Target, a four helix bundle protein from Bacteroidota: MHEEHLNPRQMPLFQKGREIYDLTQKISDLIPDDDRRLASSKAFMLEDAAMLSVKVAGAEGGDLYDIRMECATLIRKAARDLQNHCNTLTMFGFEHIHYLHLIKEALEEYRLLFVEWVKTFDAWNYAVDRWGLFNPPGVQPDDPDPERGLDGF

Starting design, a minibinder of 94 residues: MSRMEFRYKLSRAKSIIESGAILYGKKGDEESEQEYIDAIELALEIAGSPRADEIVGKAKEIIEKYKDEDLKKAFDLTYSLAKKEVKESPAEQR

A model of the two together, with the target as the first chain:
């Protein structure tokens, strides 16, 4: 681990994801257990919010372009799903509107950080995705793998 | 195994281990959680790698640095099981 540099826990995107998770825990604690319309969202919301930090760490640990892109798509889905759960709580009368406002605001801030983070993915640091989904521009699934970045392997 | 195949397997394992460390840690120290999970999943990947000795050495350095006995036990068990299953699998041949 001699060349390990950035701890994901120091990244603004990761820290915002943790903030969203903390807000989600507060919302989850306030959902009445006896309202089936609201209670069904509790576990899903926590799973979605967790992804916003968990998969940042997974992307940074994996490092290669397709692994980063895979983590990014999982984050995007989780953020959208969390927003949908917040809308469901609003629709069914969740009374703690202040927390819903805070989490929606934090999700927008997260999105802005996410967009900048995705720009940092190095299109030259890749293995060819043979499924063709997460290749950098101009790379095809049947292309040979690059020889760049193999020092030490 | 080619150098890129080895790099990809290692990268995939690190991604999974780092994701898991954030999710499953129990100590409240996120770096300890990360290294606990990293060691478990890297042990699984190491067992299938022709360069296992090299990777095992790096993993052991991490475990020793953090002095986490639960991490050490999980690593030893996971590695032992994974190595046994890989060595006995007909699909292991290349």
């Amino acid at each position: 681990m001699h060349e390990e540099h950035l701890n994901p826990r120091q990244m603004p995107l990761f820290q915002k994801g943790r903030e969203i998770y903390d807000l989600t825990q507060k919302i989850s604690d306030l959902i009445p257990d006896d309202d089936r319309r609201l209670a069904s969202s509790k576990a899903f919301m926590l799973e979605d919010a967790a992804m916003l930090s968990v998969k940042v760490a997974g992307a940074e640990g994996g490092d290669l372009y397709d692994i980063r892109m895979e983590c990014a798509t999982l984050i995007r889905k989780a953020a959208r799903d969390l927003q949908n759960h917040c809308n469901t709580l609003t629709m069914f009368g969740f009374e703690h509107i202040h927390y819903l406002h805070l989490i929606k605001e934090a999700l927008e801030e997260y999105r802005l950080l996410f967009v900048e983070w995705v720009k940092t993915f190095d299109a030259w640091n890749y293995a060819v995705d043979r499924w063709g989904l997460f290749n950098p521009p101009g790379v095809q699934p049947d292309d040979p793998d690059p020889e760049r970045g193999l020092d030490g392997f | 195994m080619s150098r890129m195949e080895f790099r990809y397997k290692l990268s995939r394992a690190k991604s999974i281990i780092e994701s898991g460390a954030i999710l499953y840690g129990k100590k409240g120290d996120e770096e300890s959680e990360q290294e606990y999970i990293d060691a478990i999943e890297l042990a699984l990947e190491i067992a299938g790698s022709p360069r296992a000795d090299e990777i095992v050495g790096k993993a052991k350095e991490i475990i020793e640095k953090y002095k986490d006995e639960d991490l050490k036990k999980a690593f030893d068990l996971t590695y032992s099981l994974a190595k046994k299953e890989v060595k006995e699998s007909p699909a292991e041949q290349r």

The binder lays its first helix across the target. The early turns meet target loops that carry N125, A127 and the stretch from D145 to F153. The middle crosses the target's G58, G61 and G62, beside I67 and E70, and the later turns reach a nonpolar patch formed by the target's F14, V54 and A57.

All structures and changes in binding here are predictions, not measurements. Each step mutates the reference, meaning the best design so far, and is compared with it. Mutated residues always belong to the binder.

Step 1 combines S15→N and I22→S. S15 hydrogen bonds to the backbone of target G58, and I22 rests on target F14, V54 and A57. Predicted binding after these mutations is weaker, and they are dropped. N15 keeps the hydrogen bond and lies against target G58 and I67, while S22 reaches only V54. Lost nonpolar contact at position 22 is a likely cause, though the two effects are not separated.

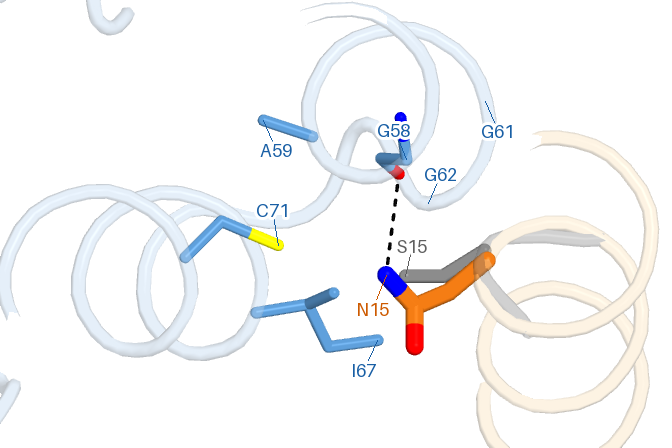
S15→N near target G58, G61, G62 and I67, with the old side chain gray, the new one orange and target residues blue. The close-ups each come from a single predicted structure, whose polar contacts are dashed; the text follows the consensus of the predictions, so the two can differ.

Step 2 changes the binder by M4→R and E18→G. M4 nestles among target A127, D145, P146 and L150, and E18 touches target G61. What follows for predicted binding is severe impairment, so the reference stays. The variant cannot be placed reliably on the target. Arginine may fit poorly in the largely nonpolar niche, and glycine may destabilize the helix.

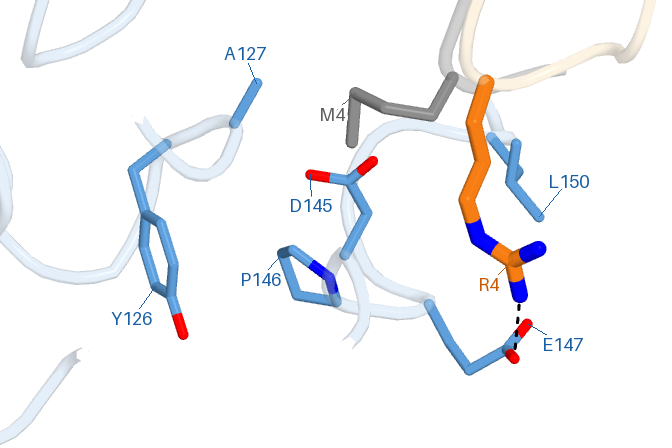
M4→R among target A127, D145, P146 and L150.

Step 3 pairs R3→I with E18→K. R3 lies along target L150 and F153 and hydrogen bonds to their backbones, while E18 sits against target G61. With these mutations, the modelled complex seems more loosely bound, and neither is kept. Its geometry is too uncertain to show new contacts. An isoleucine side chain cannot donate arginine's hydrogen bonds, but the charge reversal at position 18 could also contribute.

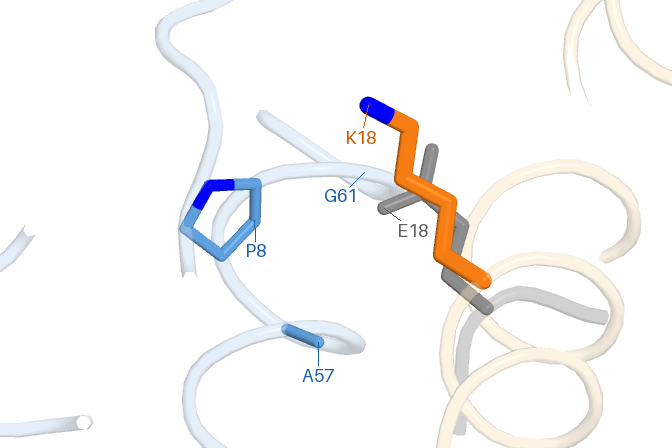
E18→K beside target P8, A57 and G61.

Step 4 makes E18→A alone, shortening the side chain that touches target G61. The computed verdict is essentially unchanged binding, and the reference stays. A18 rests on target A57. In this design, the glutamate seems to offer no net advantage over a methyl group.

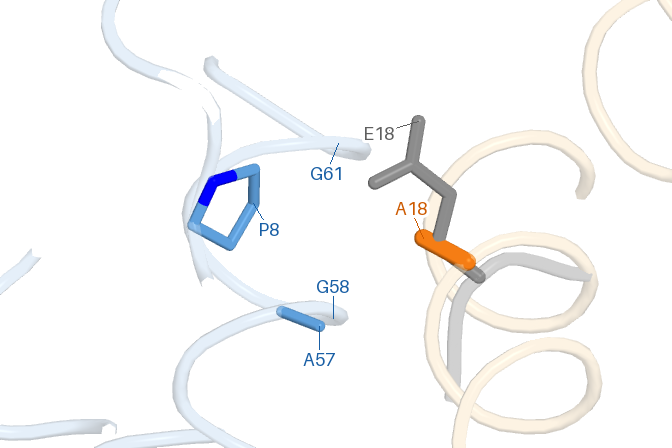
E18→A with target P8, A57, G58 and G61.

Step 5 introduces Y8→Q and I22→L. Y8 contacts target L64, D66, I67 and A127 and hydrogen bonds to D66, while I22 covers target F14, V54 and A57. With both in place, the binder is predicted to underperform the reference, which stands. Q8 retains only A127, and L22 misses A57. Binder S19 gains a hydrogen bond to the backbone of target V54, while binder E18 leaves target G61. Thinner packing at either mutated position could explain the decline.

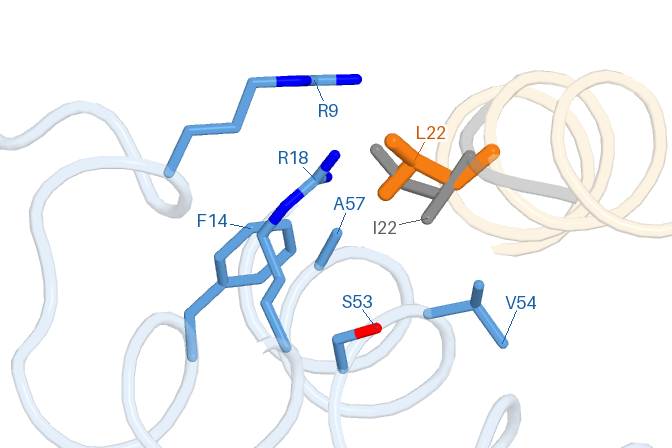
I22→L against target F14, V54 and A57.

Step 6 is F6→A, which removes a ring lying against target F153. Binding after this mutation is predicted to be about the same, and it is not carried forward. A6 only grazes F153, and binder R7 trades its hydrogen bond to the backbone of target G149 for simple contact. The ring at position 6 appears dispensable.

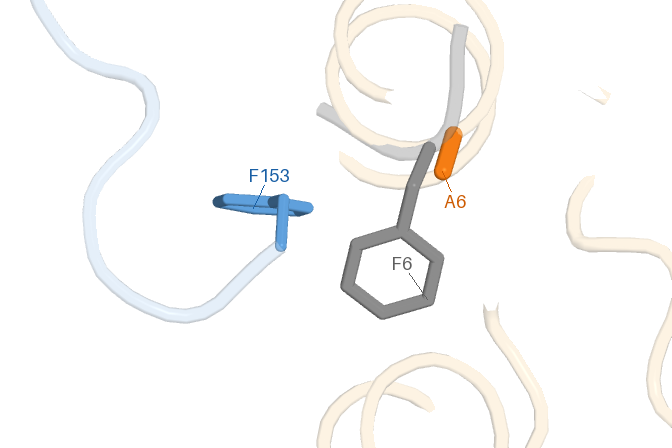
F6→A next to target F153.

Step 7 changes the binder's second helix by E31→H, at a position with no consistent target contact. The prediction is no appreciable net effect on binding, so the reference stays. H31 touches target E47, and binder E35 forms a salt bridge with target K55. Such peripheral polar contacts may gain little over the interactions with water that they replace.

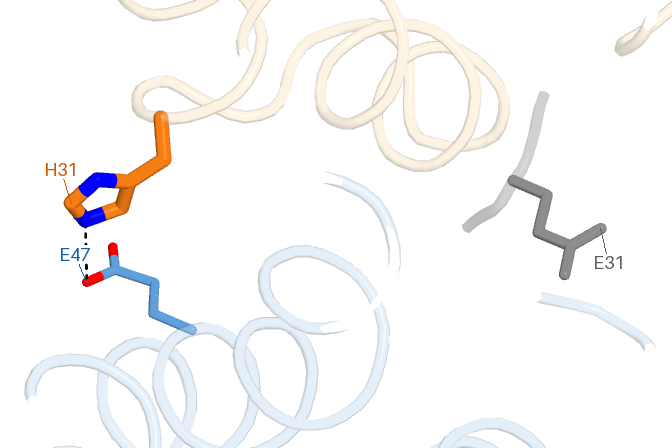
E31→H near target E47, with the old binder superimposed on the new pose.

Step 8 combines F6→K and K26→I. F6 leans on target F153, while K26 has no lasting partner on the target. With these mutations, the modelled complex seems more tightly bound, and the variant becomes the reference. I26 settles against target R18 and Y21, and K6 hardly reaches F153. Binder R7 shifts a hydrogen bond from the backbone of target G149 to that of R148. Isoleucine plausibly extends the nonpolar interface onto the tyrosine ring and the arginine's hydrocarbon stem, although neither mutation is tested alone.

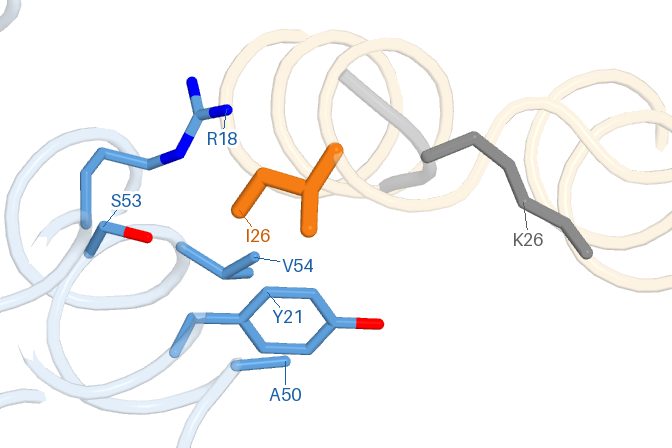
K26→I near target R18, Y21 and V54, with the old binder superimposed on the new pose.

Step 9 makes R7→M and S19→H. R7 runs past target L64, G149, L150 and F153, hydrogen bonding to N125 and the R148 backbone. S19 just brushes target V54, K55 and G58. The computed verdict is greatly reduced binding, and both mutations are dropped. No dependable arrangement of the complex emerges. Methionine cannot reproduce arginine's hydrogen bonds, and histidine may be too large so close to the target helix.

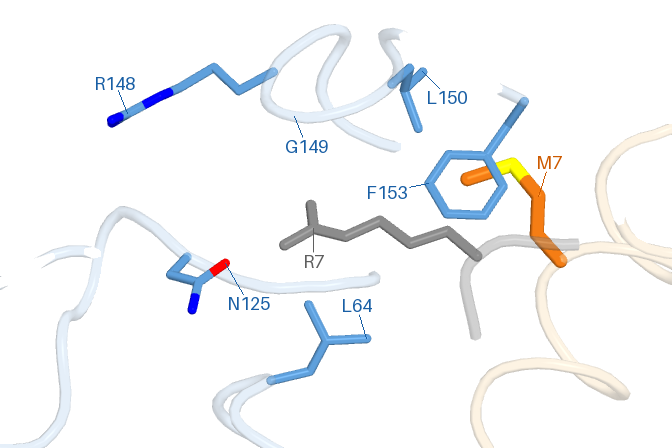
R7→M near target N125, R148, L150 and F153, with the variant superimposed on the earlier design's pose.

Step 10 pairs Y8→E with F75→V. In the reference, Y8 touches target D66 and I67 and hydrogen bonds to D66, while F75, in the fourth helix, has no regular target contact. With both in place, the binder is predicted to outbind the reference and replaces it. E8 touches target A127 but sits near the like charge of D145. Binder R3 loses its hold on target F153, and binder R7 its hydrogen bond to target R148. These contacts do not explain the gain, and neither mutation can be credited alone.

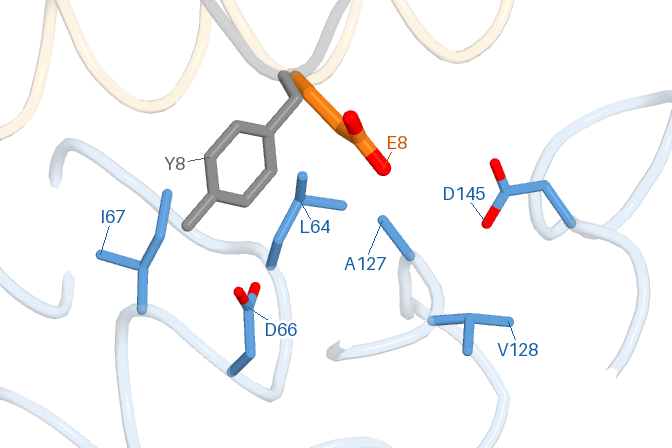
Y8→E among target D66, I67, A127 and D145.

Step 11 introduces R12→L and S19→D. R12 lies on target I67 and forms a salt bridge with E70, while S19 skims target V54, K55 and G58. Predicted binding after these mutations is much weaker, so the reference stays. The binder's position becomes uncertain. Leucine cannot form the salt bridge, and aspartate may bring a charge where little water can reach it. Either could be costly.

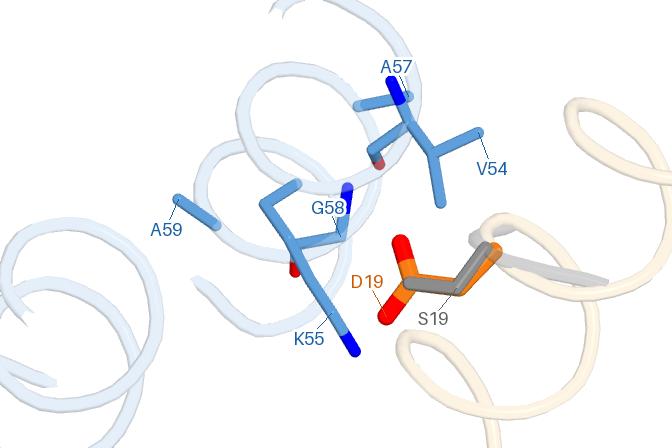
S19→D facing target V54, K55 and G58, with the variant superimposed on the earlier design's pose.

Step 12 changes the binder by S19→W and I26→K. S19 makes only glancing contact with target V54, K55 and G58, and I26 rests on target R18 and Y21. What follows for binding is a large predicted impairment, and the pair is dropped. There is no trustworthy pose to inspect. Tryptophan probably crowds the target helix, while the return to lysine may give up the packing that isoleucine provides.

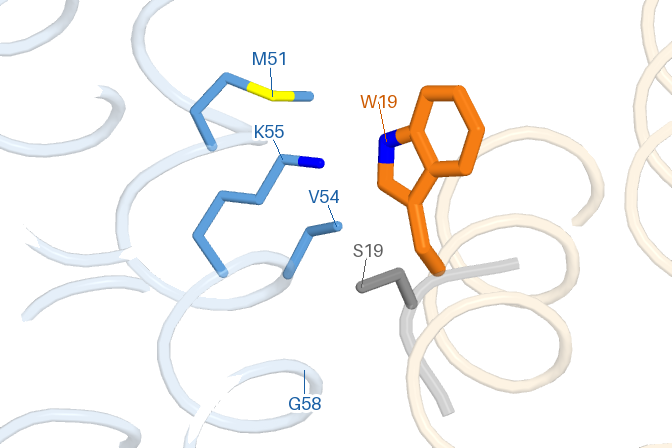
S19→W facing target M51, V54, K55 and G58, with the variant superimposed on the earlier design's pose.

Step 13 combines R7→L and L23→I. R7 hydrogen bonds to target N125, and L23 touches target V54. With these mutations, the modelled complex seems far more loosely bound, and neither is kept. The new contacts cannot be assigned with confidence. As in step 9, a nonpolar residue at position 7 has no side-chain donor for N125, though isoleucine's branching near the backbone could also disturb the fit at position 23.

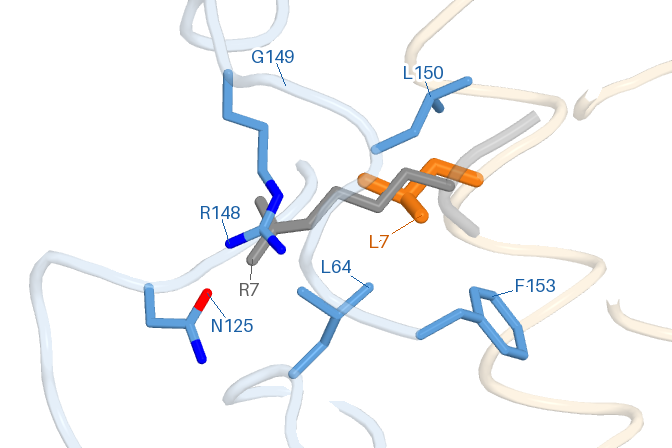
R7→L among target L64, N125, L150 and F153.

Step 14 applies E18→A to the current reference, in which E18 lies against target A57. The computed verdict is greatly improved binding, and the variant becomes the reference. A18 keeps the A57 contact. Further along the helix, binder R3 regains its packing and backbone hydrogen bond with target F153, which binder K6 now touches too. A small, helix-favoring residue may let the whole helix seat better. Since the same mutation is neutral in step 4, its benefit seems to depend on the mutations adopted in between.

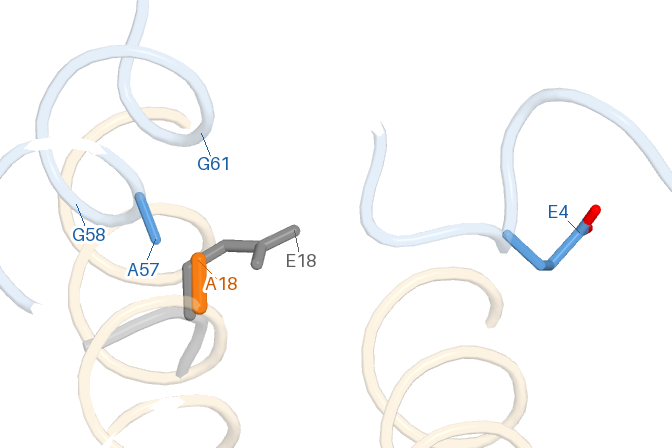
E18→A with target E4, A57, G58 and G61.

Step 15 makes R7→W alone. R7 contacts target L64, G149, L150 and F153 and hydrogen bonds to N125. With tryptophan in place, the binder is predicted to fall far short of the reference, which stands. W7 still touches L64, L150 and F153 but lacks the N125 bond. Binder S11 loses its hydrogen bond to the backbone of target G62, and binder I22 leaves target S53, although binder R12 gains a salt bridge with target D66. Nonpolar bulk apparently cannot replace arginine's slender shape and polar tip, a reading consistent with steps 9 and 13.

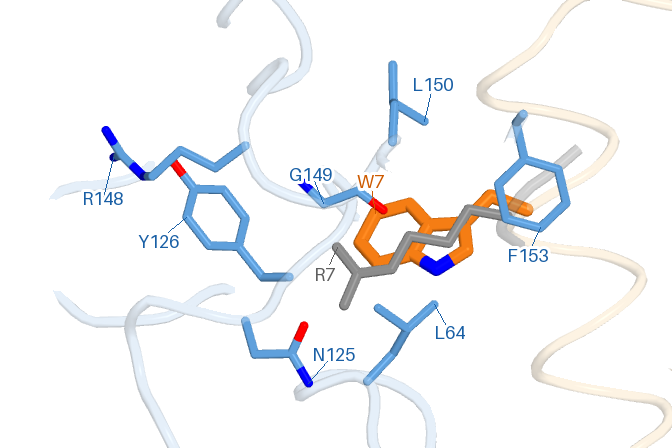
R7→W among target L64, N125, G149, L150 and F153.

Step 16 pairs L10→M with I22→M. L10 touches target F153, and I22 is surrounded by target L6, R9, F14, S53, V54 and A57. Predicted binding after these mutations is about the same, so the reference stays. M10 keeps F153, M22 keeps R9, F14, V54 and A57, and binder K87 gains a salt bridge with target E4. Flexible, nonpolar methionine seems an adequate substitute at these positions, at least in combination.

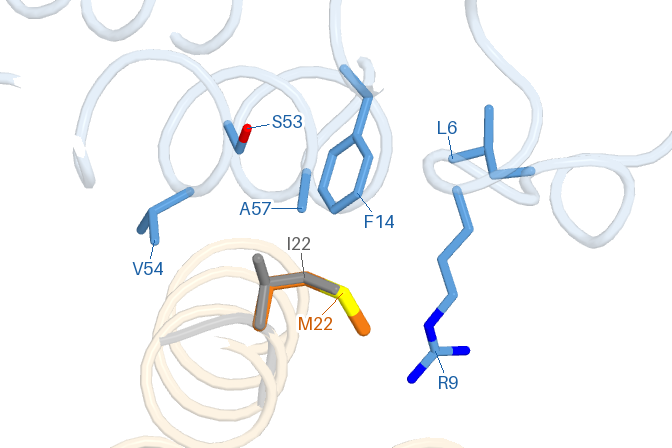
I22→M among target L6, R9, F14, S53, V54 and A57.

Step 17 changes the binder's fourth helix by Y79→Q, replacing a ring that rests on target H5 and L6. What follows for predicted binding is little or no net effect, and the reference is retained. Q79 only brushes target R9, and binder I22 loses contact with target S53. The tyrosine's contacts near the end of the target chain probably contribute little.

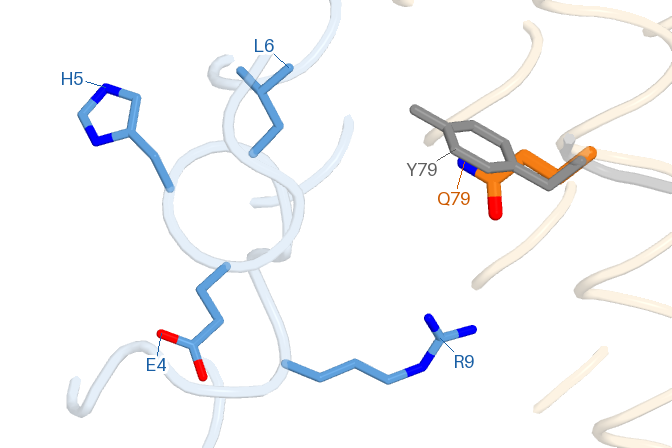
Y79→Q near target E4, H5, L6 and R9.

The best design overall comes from step 14 and is predicted to bind far better than the starting design. It carries F6→K, Y8→E, E18→A, K26→I and F75→V.

Its sequence: MSRMEKREKLSRAKSIIASGAILYGIKGDEESEQEYIDAIELALEIAGSPRADEIVGKAKEIIEKYKDEDLKKAVDLTYSLAKKEVKESPAEQR

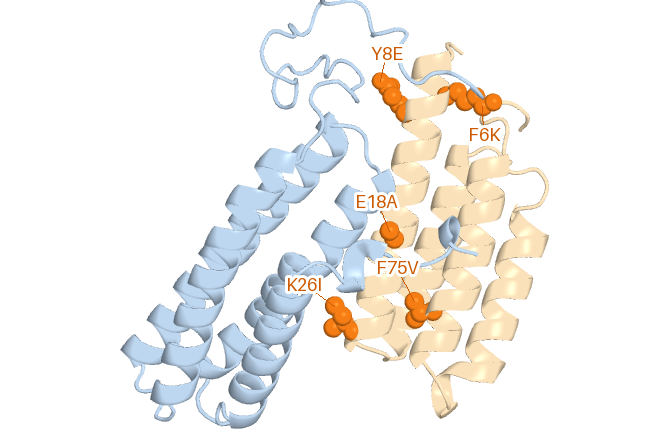
The whole final complex, with the target pale blue, the binder pale orange and the side chains that differ from the start as orange spheres.

The predictions favor a binder whose first helix offers hydrogen bonds at one end, small side chains in the middle and nonpolar packing at the other. At the target's loops, the clearest preference is for arginine at binder position 7, bonded to target N125. Binder R3 on the backbone of target L150 and F153, M4 in its niche by target P146, and R12 paired with target E70 also look worth keeping, though the evidence comes from paired mutations.

Across the target's glycine-rich stretch, binder S11 and S15 hydrogen bond to the backbone, and the favored design has alanine at 18 and serine at 19. The alanine helps only in the design that already carries K6, E8, I26 and V75. Beyond these, the predictions favor isoleucine or methionine at 22, over target F14, V54 and A57, and isoleucine at 26, introduced together with K6, against target R18 and Y21. Binder positions 6, 31 and 79 appear tolerant.

The predictions argue most directly against a nonpolar replacement for binder R7. With less certainty about each mutation's share, they also disfavor bulky or acidic residues at 19, glycine or lysine at 18, and a small polar residue at 22.